Minibinder design against a Bacillaceae HNH domain-containing protein

Target, possibly one domain of the full protein: MRLDLEPVRSVAKPNHKRQSKLRAQRGKFPNAVRAEIKKHFQDTCQECGGKGIHIHHVQPKGSGVGRGVFTNGLLLCNKCHRWIHDEPSQKRLKYWQEVFRKKHGPNYYKDYEDLKREAWEKSNALGN

Starting binder, 82 residues: QSEEEIREELDELFEQLRELVREVDPDAIDEANDFIRAIRYNKGLSLEEKLEAAAYVMENIEYPPSELYDLLEKIIEVAAQQ

Structure prediction before any mutation:
Amino acid sequence: MRLDLEPVRSVAKPNHKRQSKLRAQRGKFPNAVRAEIKKHFQDTCQECGGKGIHIHHVQPKGSGVGRGVFTNGLLLCNKCHRWIHDEPSQKRLKYWQEVFRKKHGPNYYKDYEDLKREAWEKSNALGN
Amino acid sequence: QSEEEIREELDELFEQLRELVREVDPDAIDEANDFIRAIRYNKGLSLEEKLEAAAYVMENIEYPPSELYDLLEKIIEVAAQQ
Repeated sequence: MRLDLEPVRSVAKPNHKRQSKLRAQRGKFPNAVRAEIKKHFQDTCQECGGKGIHIHHVQPKGSGVGRGVFTNGLLLCNKCHRWIHDEPSQKRLKYWQEVFRKKHGPNYYKDYEDLKREAWEKSNALGN
Repeated sequence: QSEEEIREELDELFEQLRELVREVDPDAIDEANDFIRAIRYNKGLSLEEKLEAAAYVMENIEYPPSELYDLLEKIIEVAAQQ
């Protein structure tokens, strides 16, 4: 499957690898979302005030199942993105997670499909 | 130095990039290949455009190691000699 907003993708032979790529696509920020994030932060790195280039997943894409949604993107310069990941206590990573949780709620990193599935599971757990 | 030497150095660095991305996060290999194609085939890219393409690779890797930042910066530096 080719993403509309990305450069030409290589197509692997189908099966488990293709399904893994499709799942990974929900973690990628589409170009329209990238543009909105950059506009929201006025092209400014939120750590140092310099030019923002990198959109950091506040909730991690893979292990945290963070989605490429507006409410999961923080604009940083490459230097600050490198620094925030290199810090051993993960203090700045956790700080931004709490900021986003307070601003956007506990579901800040979820997309519509996550929310729809969770609503269905909650309904079924109650026996409805 | 000569255009051929620059091209050879870039090709070595591109292969190092592919190997590193496959090791760290193979789901980002398409983004790495797109960056490589942009550098290889579009010598008119501005520094800002090159940096944005590199940032796109890194943002699609969950925990980008320091080696990845260094490698992407080196590629851009060598490409500026073209």

The site centered on the target's strand residues I53, H54 and I55, flanked by the P60 to S63 segment, a helix bearing H81, R82, H85 and D86, and the basic residues K21, K28, R34 and K51. The binder laid its third helix against the strand, with its second and fourth helices and a connecting loop reaching the flanks. All structures and binding outcomes here were computed, not measured. Each mutant was made from the running best and compared with it.

Mutant 1. S66D was predicted to be tolerated, with essentially no change in binding. Binder S66, in the fourth helix, had hydrogen-bonded to target D86. The aspartate formed a salt bridge with target R82 but sat close to the like charge of D86, effects that may have canceled. The pose shifted, and binder E73 also paired with R82. The starting design remained the running best.

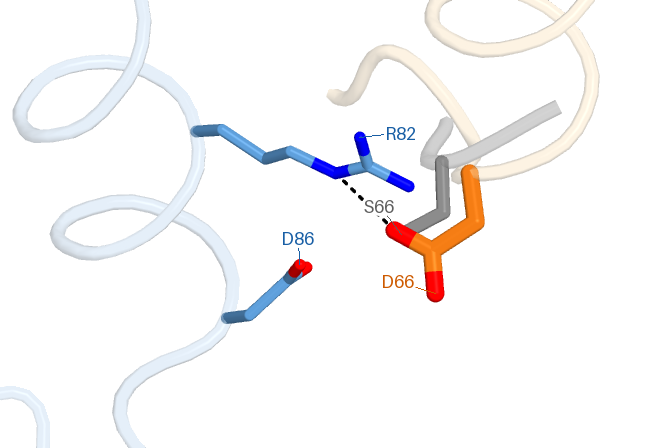
S66D near target R82 and D86, with the old side chain gray, the new one orange and target residues blue. Each close-up shows one of several predicted models, with close polar atoms joined by dashes; the text goes by what most predictions agree on, which may be fewer bonds.

Mutant 2. Y56P with E62L was expected to reduce affinity. Binder Y56 had rested against target R34, while loop residue E62 had hydrogen-bonded to the target's G62 and S63 backbone and the S63 side chain. The mutant could not be placed reliably. Proline tends to break helices and leucine cannot make those bonds, so either could have been responsible.

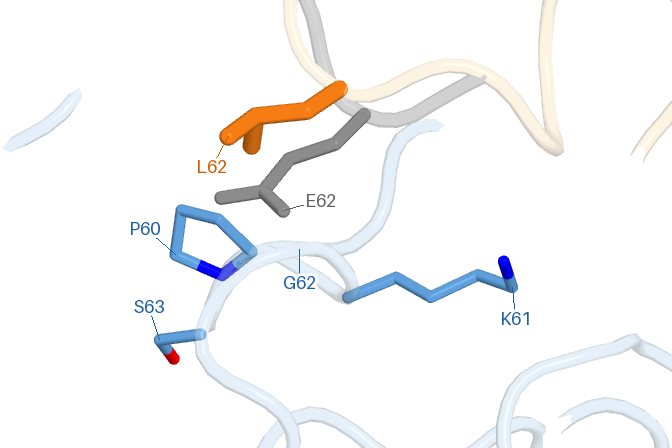
E62L beside target P60, K61, G62 and S63.

Mutant 3. E62A with Y69I was predicted to be severely damaging. Alanine removed the binder loop's carboxylate, and isoleucine replaced a fourth-helix tyrosine that had hydrogen-bonded to target H81 and lain against H81 and R82. No dependable pose emerged, perhaps because two polar anchors went at once.

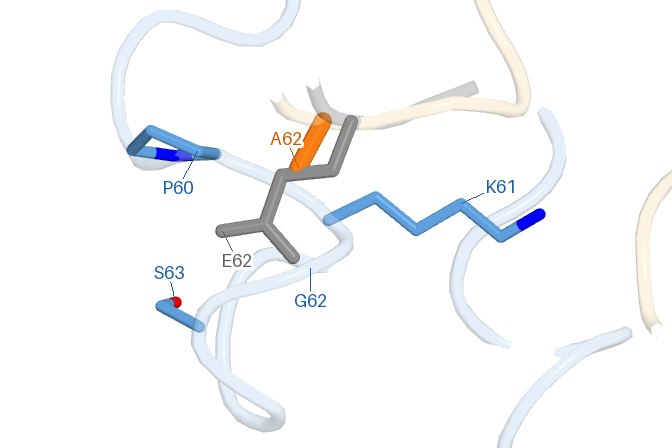
E62A beside target P60, K61, G62 and S63.

Mutant 4. For D30N with D70H, predicted binding was weaker. Binder D30, in the second helix, had formed a salt bridge with target K21, and D70, in the fourth, another with target R82. Both mutations removed negative charge facing a basic surface, a plausible cause, although the modelled complex was too uncertain to confirm it.

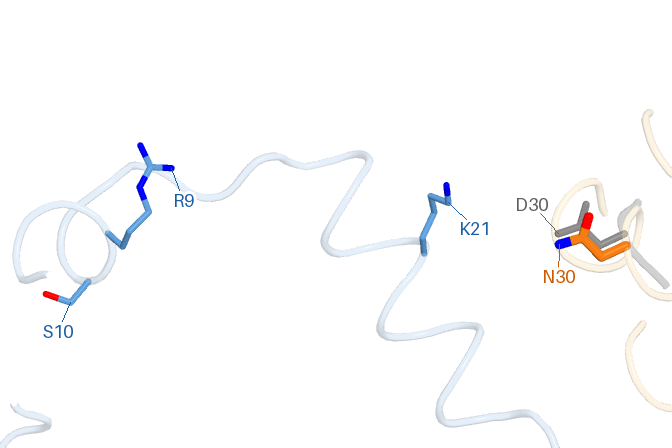
D30N with target R9, S10 and K21.

Mutant 5. E52Y with P64N was strongly disfavored by the calculation. Binder E52, in the third helix, had touched target I53, and loop residue P64 had nestled against target H81 and H85. The pair traded an acid for a bulky ring and gave up proline's rigidity. Without a trustworthy pose, neither could be singled out.

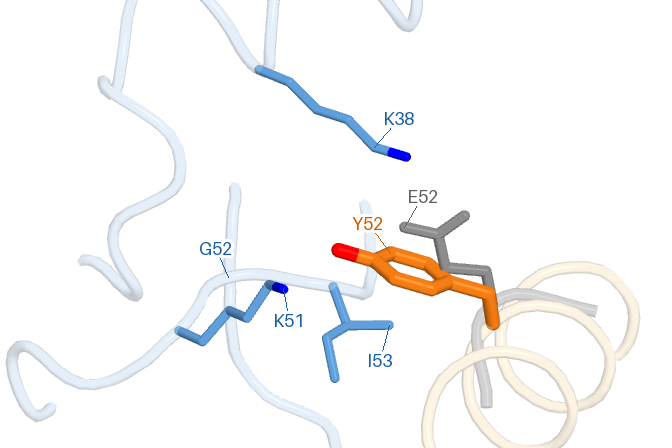
E52Y with target K38, K51, G52 and I53.

Mutant 6. D30A with Y69W was expected to give a weaker binder. Alanine could not keep the salt bridge to target K21, and tryptophan put a larger ring, without the tyrosine hydroxyl, where Y69 had met target H81 and R82. The binding mode was unresolved, and the starting design still stood.

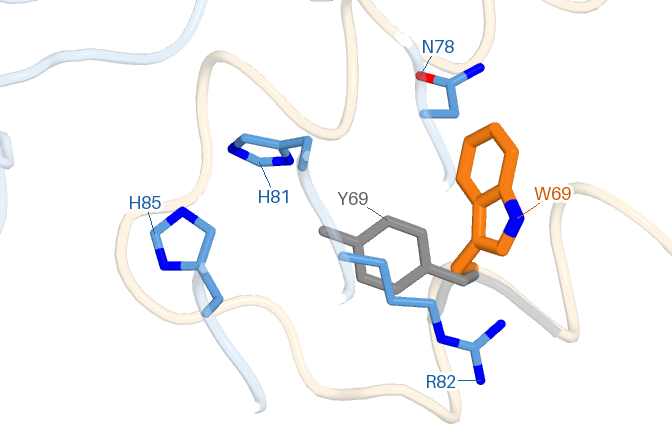
Y69W with target N78, H81, R82 and H85.

Mutant 7. F35M with E59D was predicted to be advantageous. Binder position 35, in the second helix, had no lasting target contact either way. In the third helix, D59 preserved the glutamate's salt bridge to target R34, its packing on H54 and I55, and its hydrogen bonds to H57 and the I55 backbone. It added a hydrogen bond to target H54, while binder S66 gained one to R82. The shorter acid may have fitted more closely, but F35M could have helped indirectly. Both mutations entered the running best.

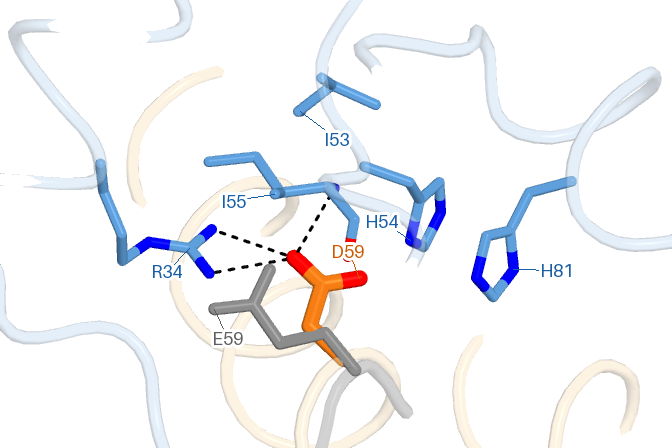
E59D among target R34, I53, H54, I55 and H81.

Mutant 8. E62D with D70E was disfavored by the calculation. The shorter binder D62 bonded to the target backbone at K61 and G62 and no longer reached S63. Binder E70 kept the salt bridge to target R82, but S66 lost its hydrogen bond to that arginine. Both charges were conserved, which suggested a problem of geometry.

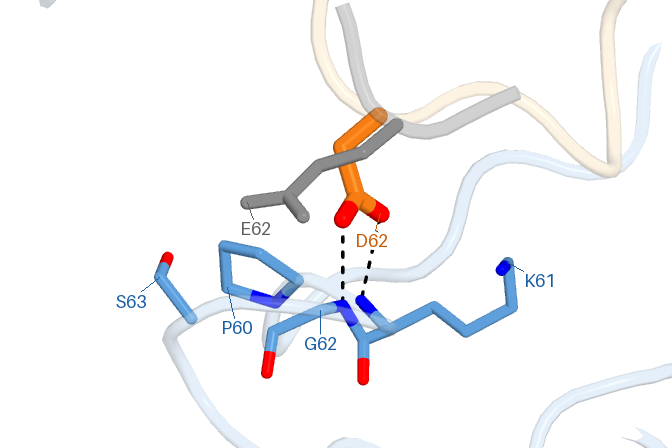
E62D against target P60, K61, G62 and S63.

Mutant 9. R37E with E62D left predicted binding about the same and was not carried forward. Binder position 37, in the second helix, stayed clear of the target. D62 again exchanged target S63 for the K61 backbone. This hinted that either acid could serve here and that D70E had been the liability in mutant 8, though R37E might have masked a cost.

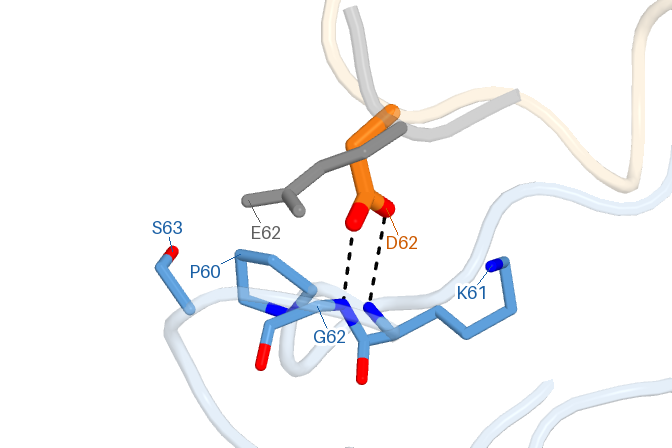
E62D alongside target P60, K61, G62 and S63.

Mutant 10. D30E was predicted to be tolerated, and the running best was unchanged. The longer binder side chain lost the salt bridge to target K21 and found no stable replacement. That ion pair therefore seemed to contribute little, casting suspicion on the accompanying mutations in mutants 4 and 6.

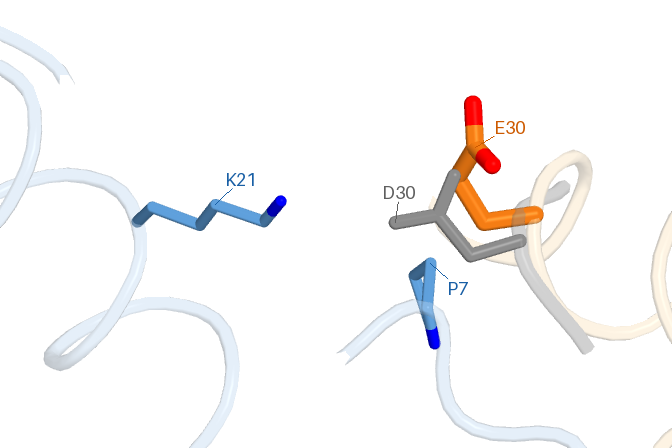
D30E with target P7 and K21.

Mutant 11. E31F with P64H was expected to lower affinity. In the binder's second helix, F31 lay against target A24 and K28 but could not keep the glutamate's salt bridge to K28. H64 touched target H81 and H85, where proline had by then touched only H85. Binder Y56 moved from target R34 to K28, and E62 left target P60. The new packing apparently did not repay these losses.

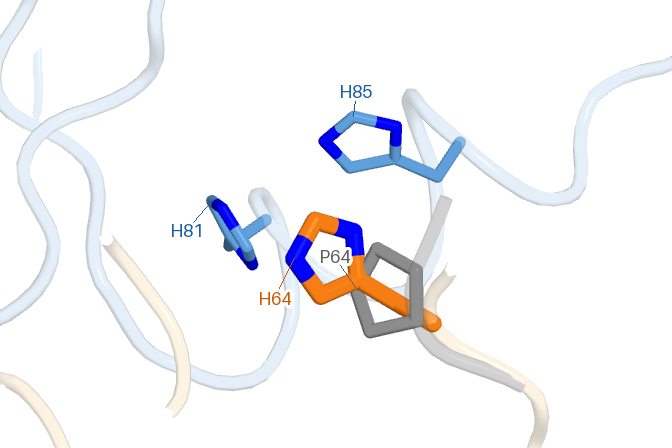
P64H next to target H81 and H85.

Mutant 12. M58I was expected to enhance affinity greatly and became the running best. Both residues packed against target H54 from the binder's third helix, and the only other change was that binder Y69 stopped packing on target H81. The contacts did not explain the gain. Isoleucine, branched and less flexible than methionine, may have offered the histidine a better-defined surface.

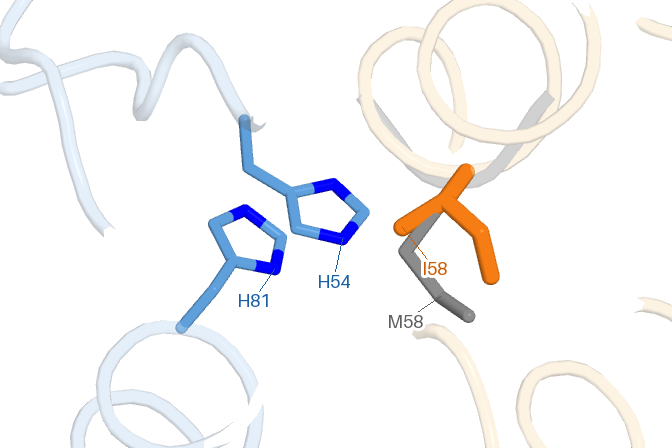
M58I near target H54 and H81.

Mutant 13. With A55D and E73D, predicted binding was much weaker. Binder A55, in the third helix, had sat against target I53, whereas the aspartate contacted H54. In the fourth helix, D73 lost the glutamate's marginal contact with target N78 and R82. Salt bridges from binder E48 to target K51 and from binder E52 to target R34 also disappeared. A charge facing hydrophobic I53 may have unsettled the third helix.

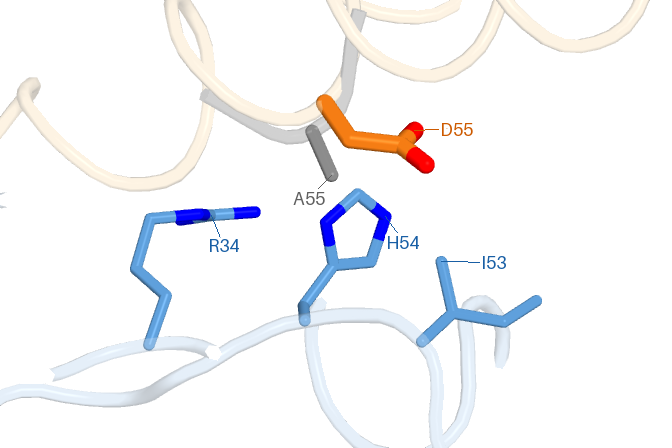
A55D with target R34, I53 and H54.

Mutant 14. D59N with N60D was predicted to be highly damaging. The pair moved a negative charge one place along the binder's third helix, from the position bridging to target R34 to one that had touched target K28. No reliable complex was obtained, suggesting that the charge's exact location mattered.

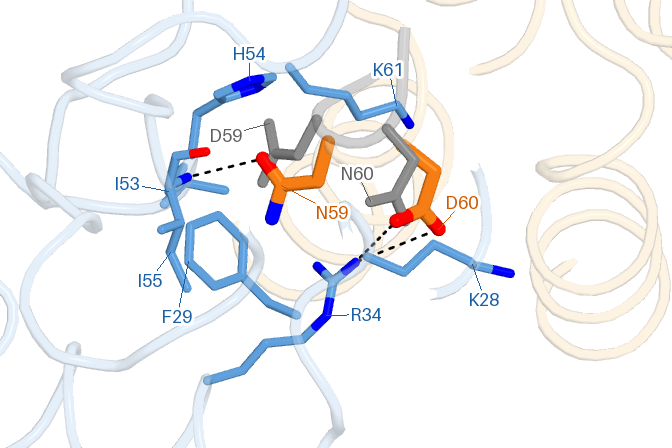
D59N and N60D with target K28, R34, H54, I55 and K61.

Mutant 15. D59Y with E62K was expected to make a far weaker binder. Tyrosine replaced the compact acid at target R34, H54 and I55, and lysine reversed the charge facing target G62 and S63. The mutant had no well-defined pose, consistent with losing two sets of polar contacts.

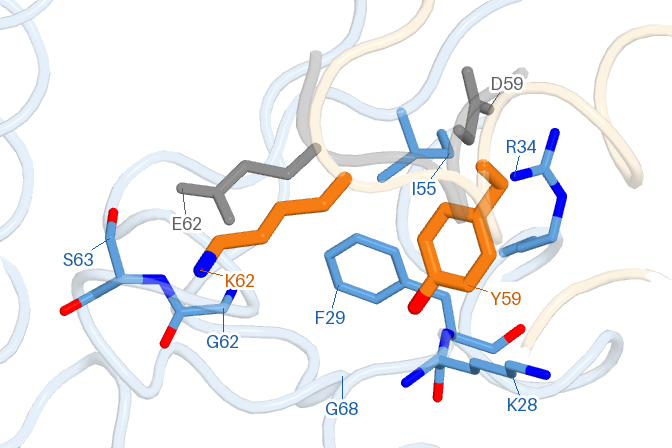
D59Y and E62K laid onto the earlier design's pose, near target R34, I55, G62 and S63.

Mutant 16. The calculation heavily disfavored D59N with E62V, and the design carrying M58I remained the running best. Asparagine kept roughly the shape of binder D59 without its charge for target R34, and valine offered no side-chain hydrogen bonds to target G62 or S63. Placement was again uncertain, and the two effects could not be separated.

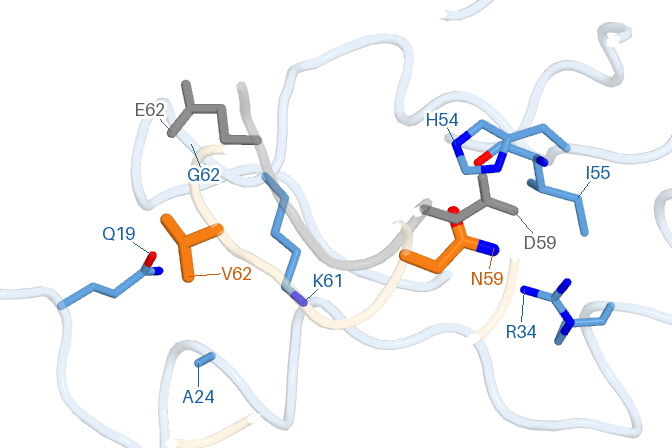
D59N and E62V with target R34, H54, I55, K61 and G62.

Mutant 17. D59E with E73D was predicted to be neutral and was not kept. Binder E59 held target R34 and the I55 backbone but lost its contacts with H54 and H57. D73 gained a hydrogen bond to target N78 and a salt bridge to K79, amid other small rearrangements. Gains may have offset losses. The result also pointed toward A55D as the trouble in mutant 13.

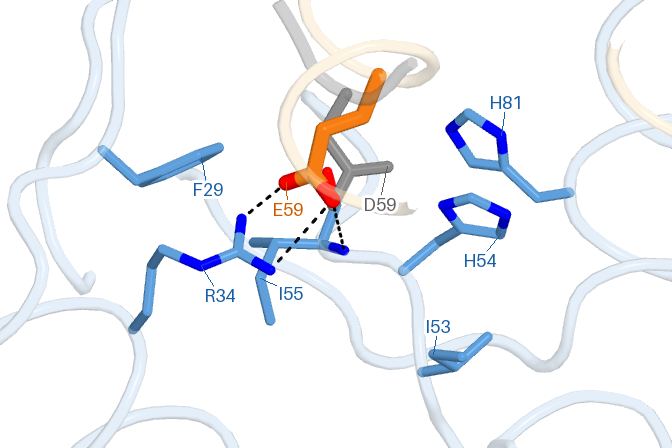
D59E among target R34, I53, H54, I55 and H81.

Mutant 18. L72F with E73D was favored by the calculation, and both joined the running best. Binder L72 had made no consistent target contact, but the larger ring reached from the fourth helix to target I53, H54 and N78. D73 hydrogen-bonded to N78, as did the backbone of binder Y69, whose ring returned to target H81. Binder D25 and D27 lost contacts with target K61 and K28. The added packing was a likely contributor, though L72F was never tested alone.

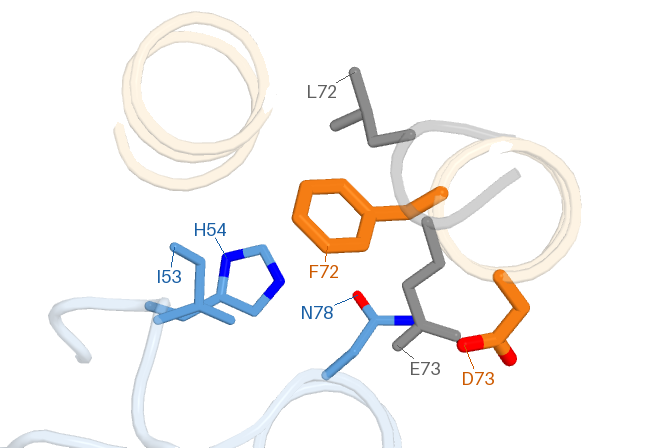
L72F and E73D with target I53, H54 and N78, the old binder laid onto the new pose.

Mutant 19. D73N was expected to reduce affinity and was not kept. The asparagine only grazed target N78, where the aspartate had hydrogen-bonded. Binder Y69 also lost its bond to N78, and F72 lost its packing on target I53 and N78. The carboxylate thus appeared to hold this part of the fourth helix in place.

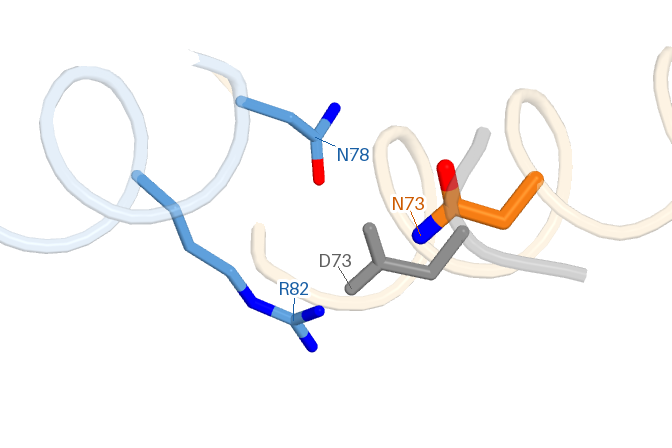
D73N near target N78 and R82.

The best design overall was mutant 18, carrying F35M, M58I, E59D, L72F and E73D. Its modelled interface was confident, and its predicted binding was much stronger than that of the starting design.

Final binder: QSEEEIREELDELFEQLRELVREVDPDAIDEANDMIRAIRYNKGLSLEEKLEAAAYVIDNIEYPPSELYDLFDKIIEVAAQQ

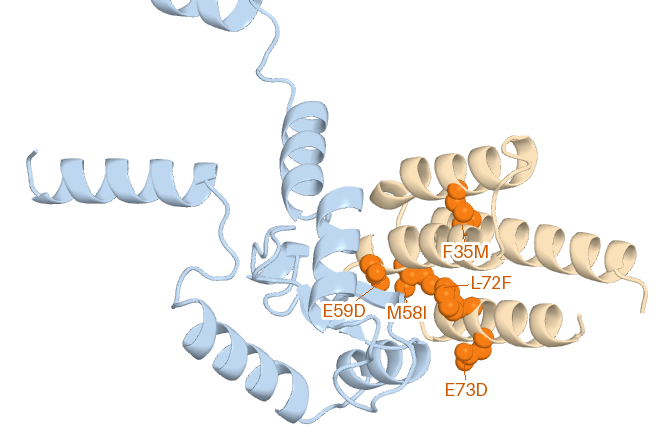
The whole final complex, with the target pale blue, the binder pale orange and side chains that differ from the start as orange spheres.

The predictions favored a binder with hydrophobic packing on target I53 and H54, surrounded by well-placed acids. In the center, that meant isoleucine at binder position 58, the clearest single gain, with a small alanine at 55 and phenylalanine at 72. They favored an acid at binder 59 for target R34 and the I55 backbone, with aspartate also reaching H54, and another at 62 for the target backbone around G62. Against the target's N78 to H85 helix, the preferred binder residues were P64, Y69, D70 and D73. Binder E31, E48 and E52 supplied outer salt bridges, while the one from D30 looked dispensable.

The calculations argued against removing the acids at binder 59, 62 or 73, putting charge at 55 or proline at 56, and replacing P64 or Y69. Of these, only the loss of charge at 73 was tested alone, so the other cautions rested on paired mutations.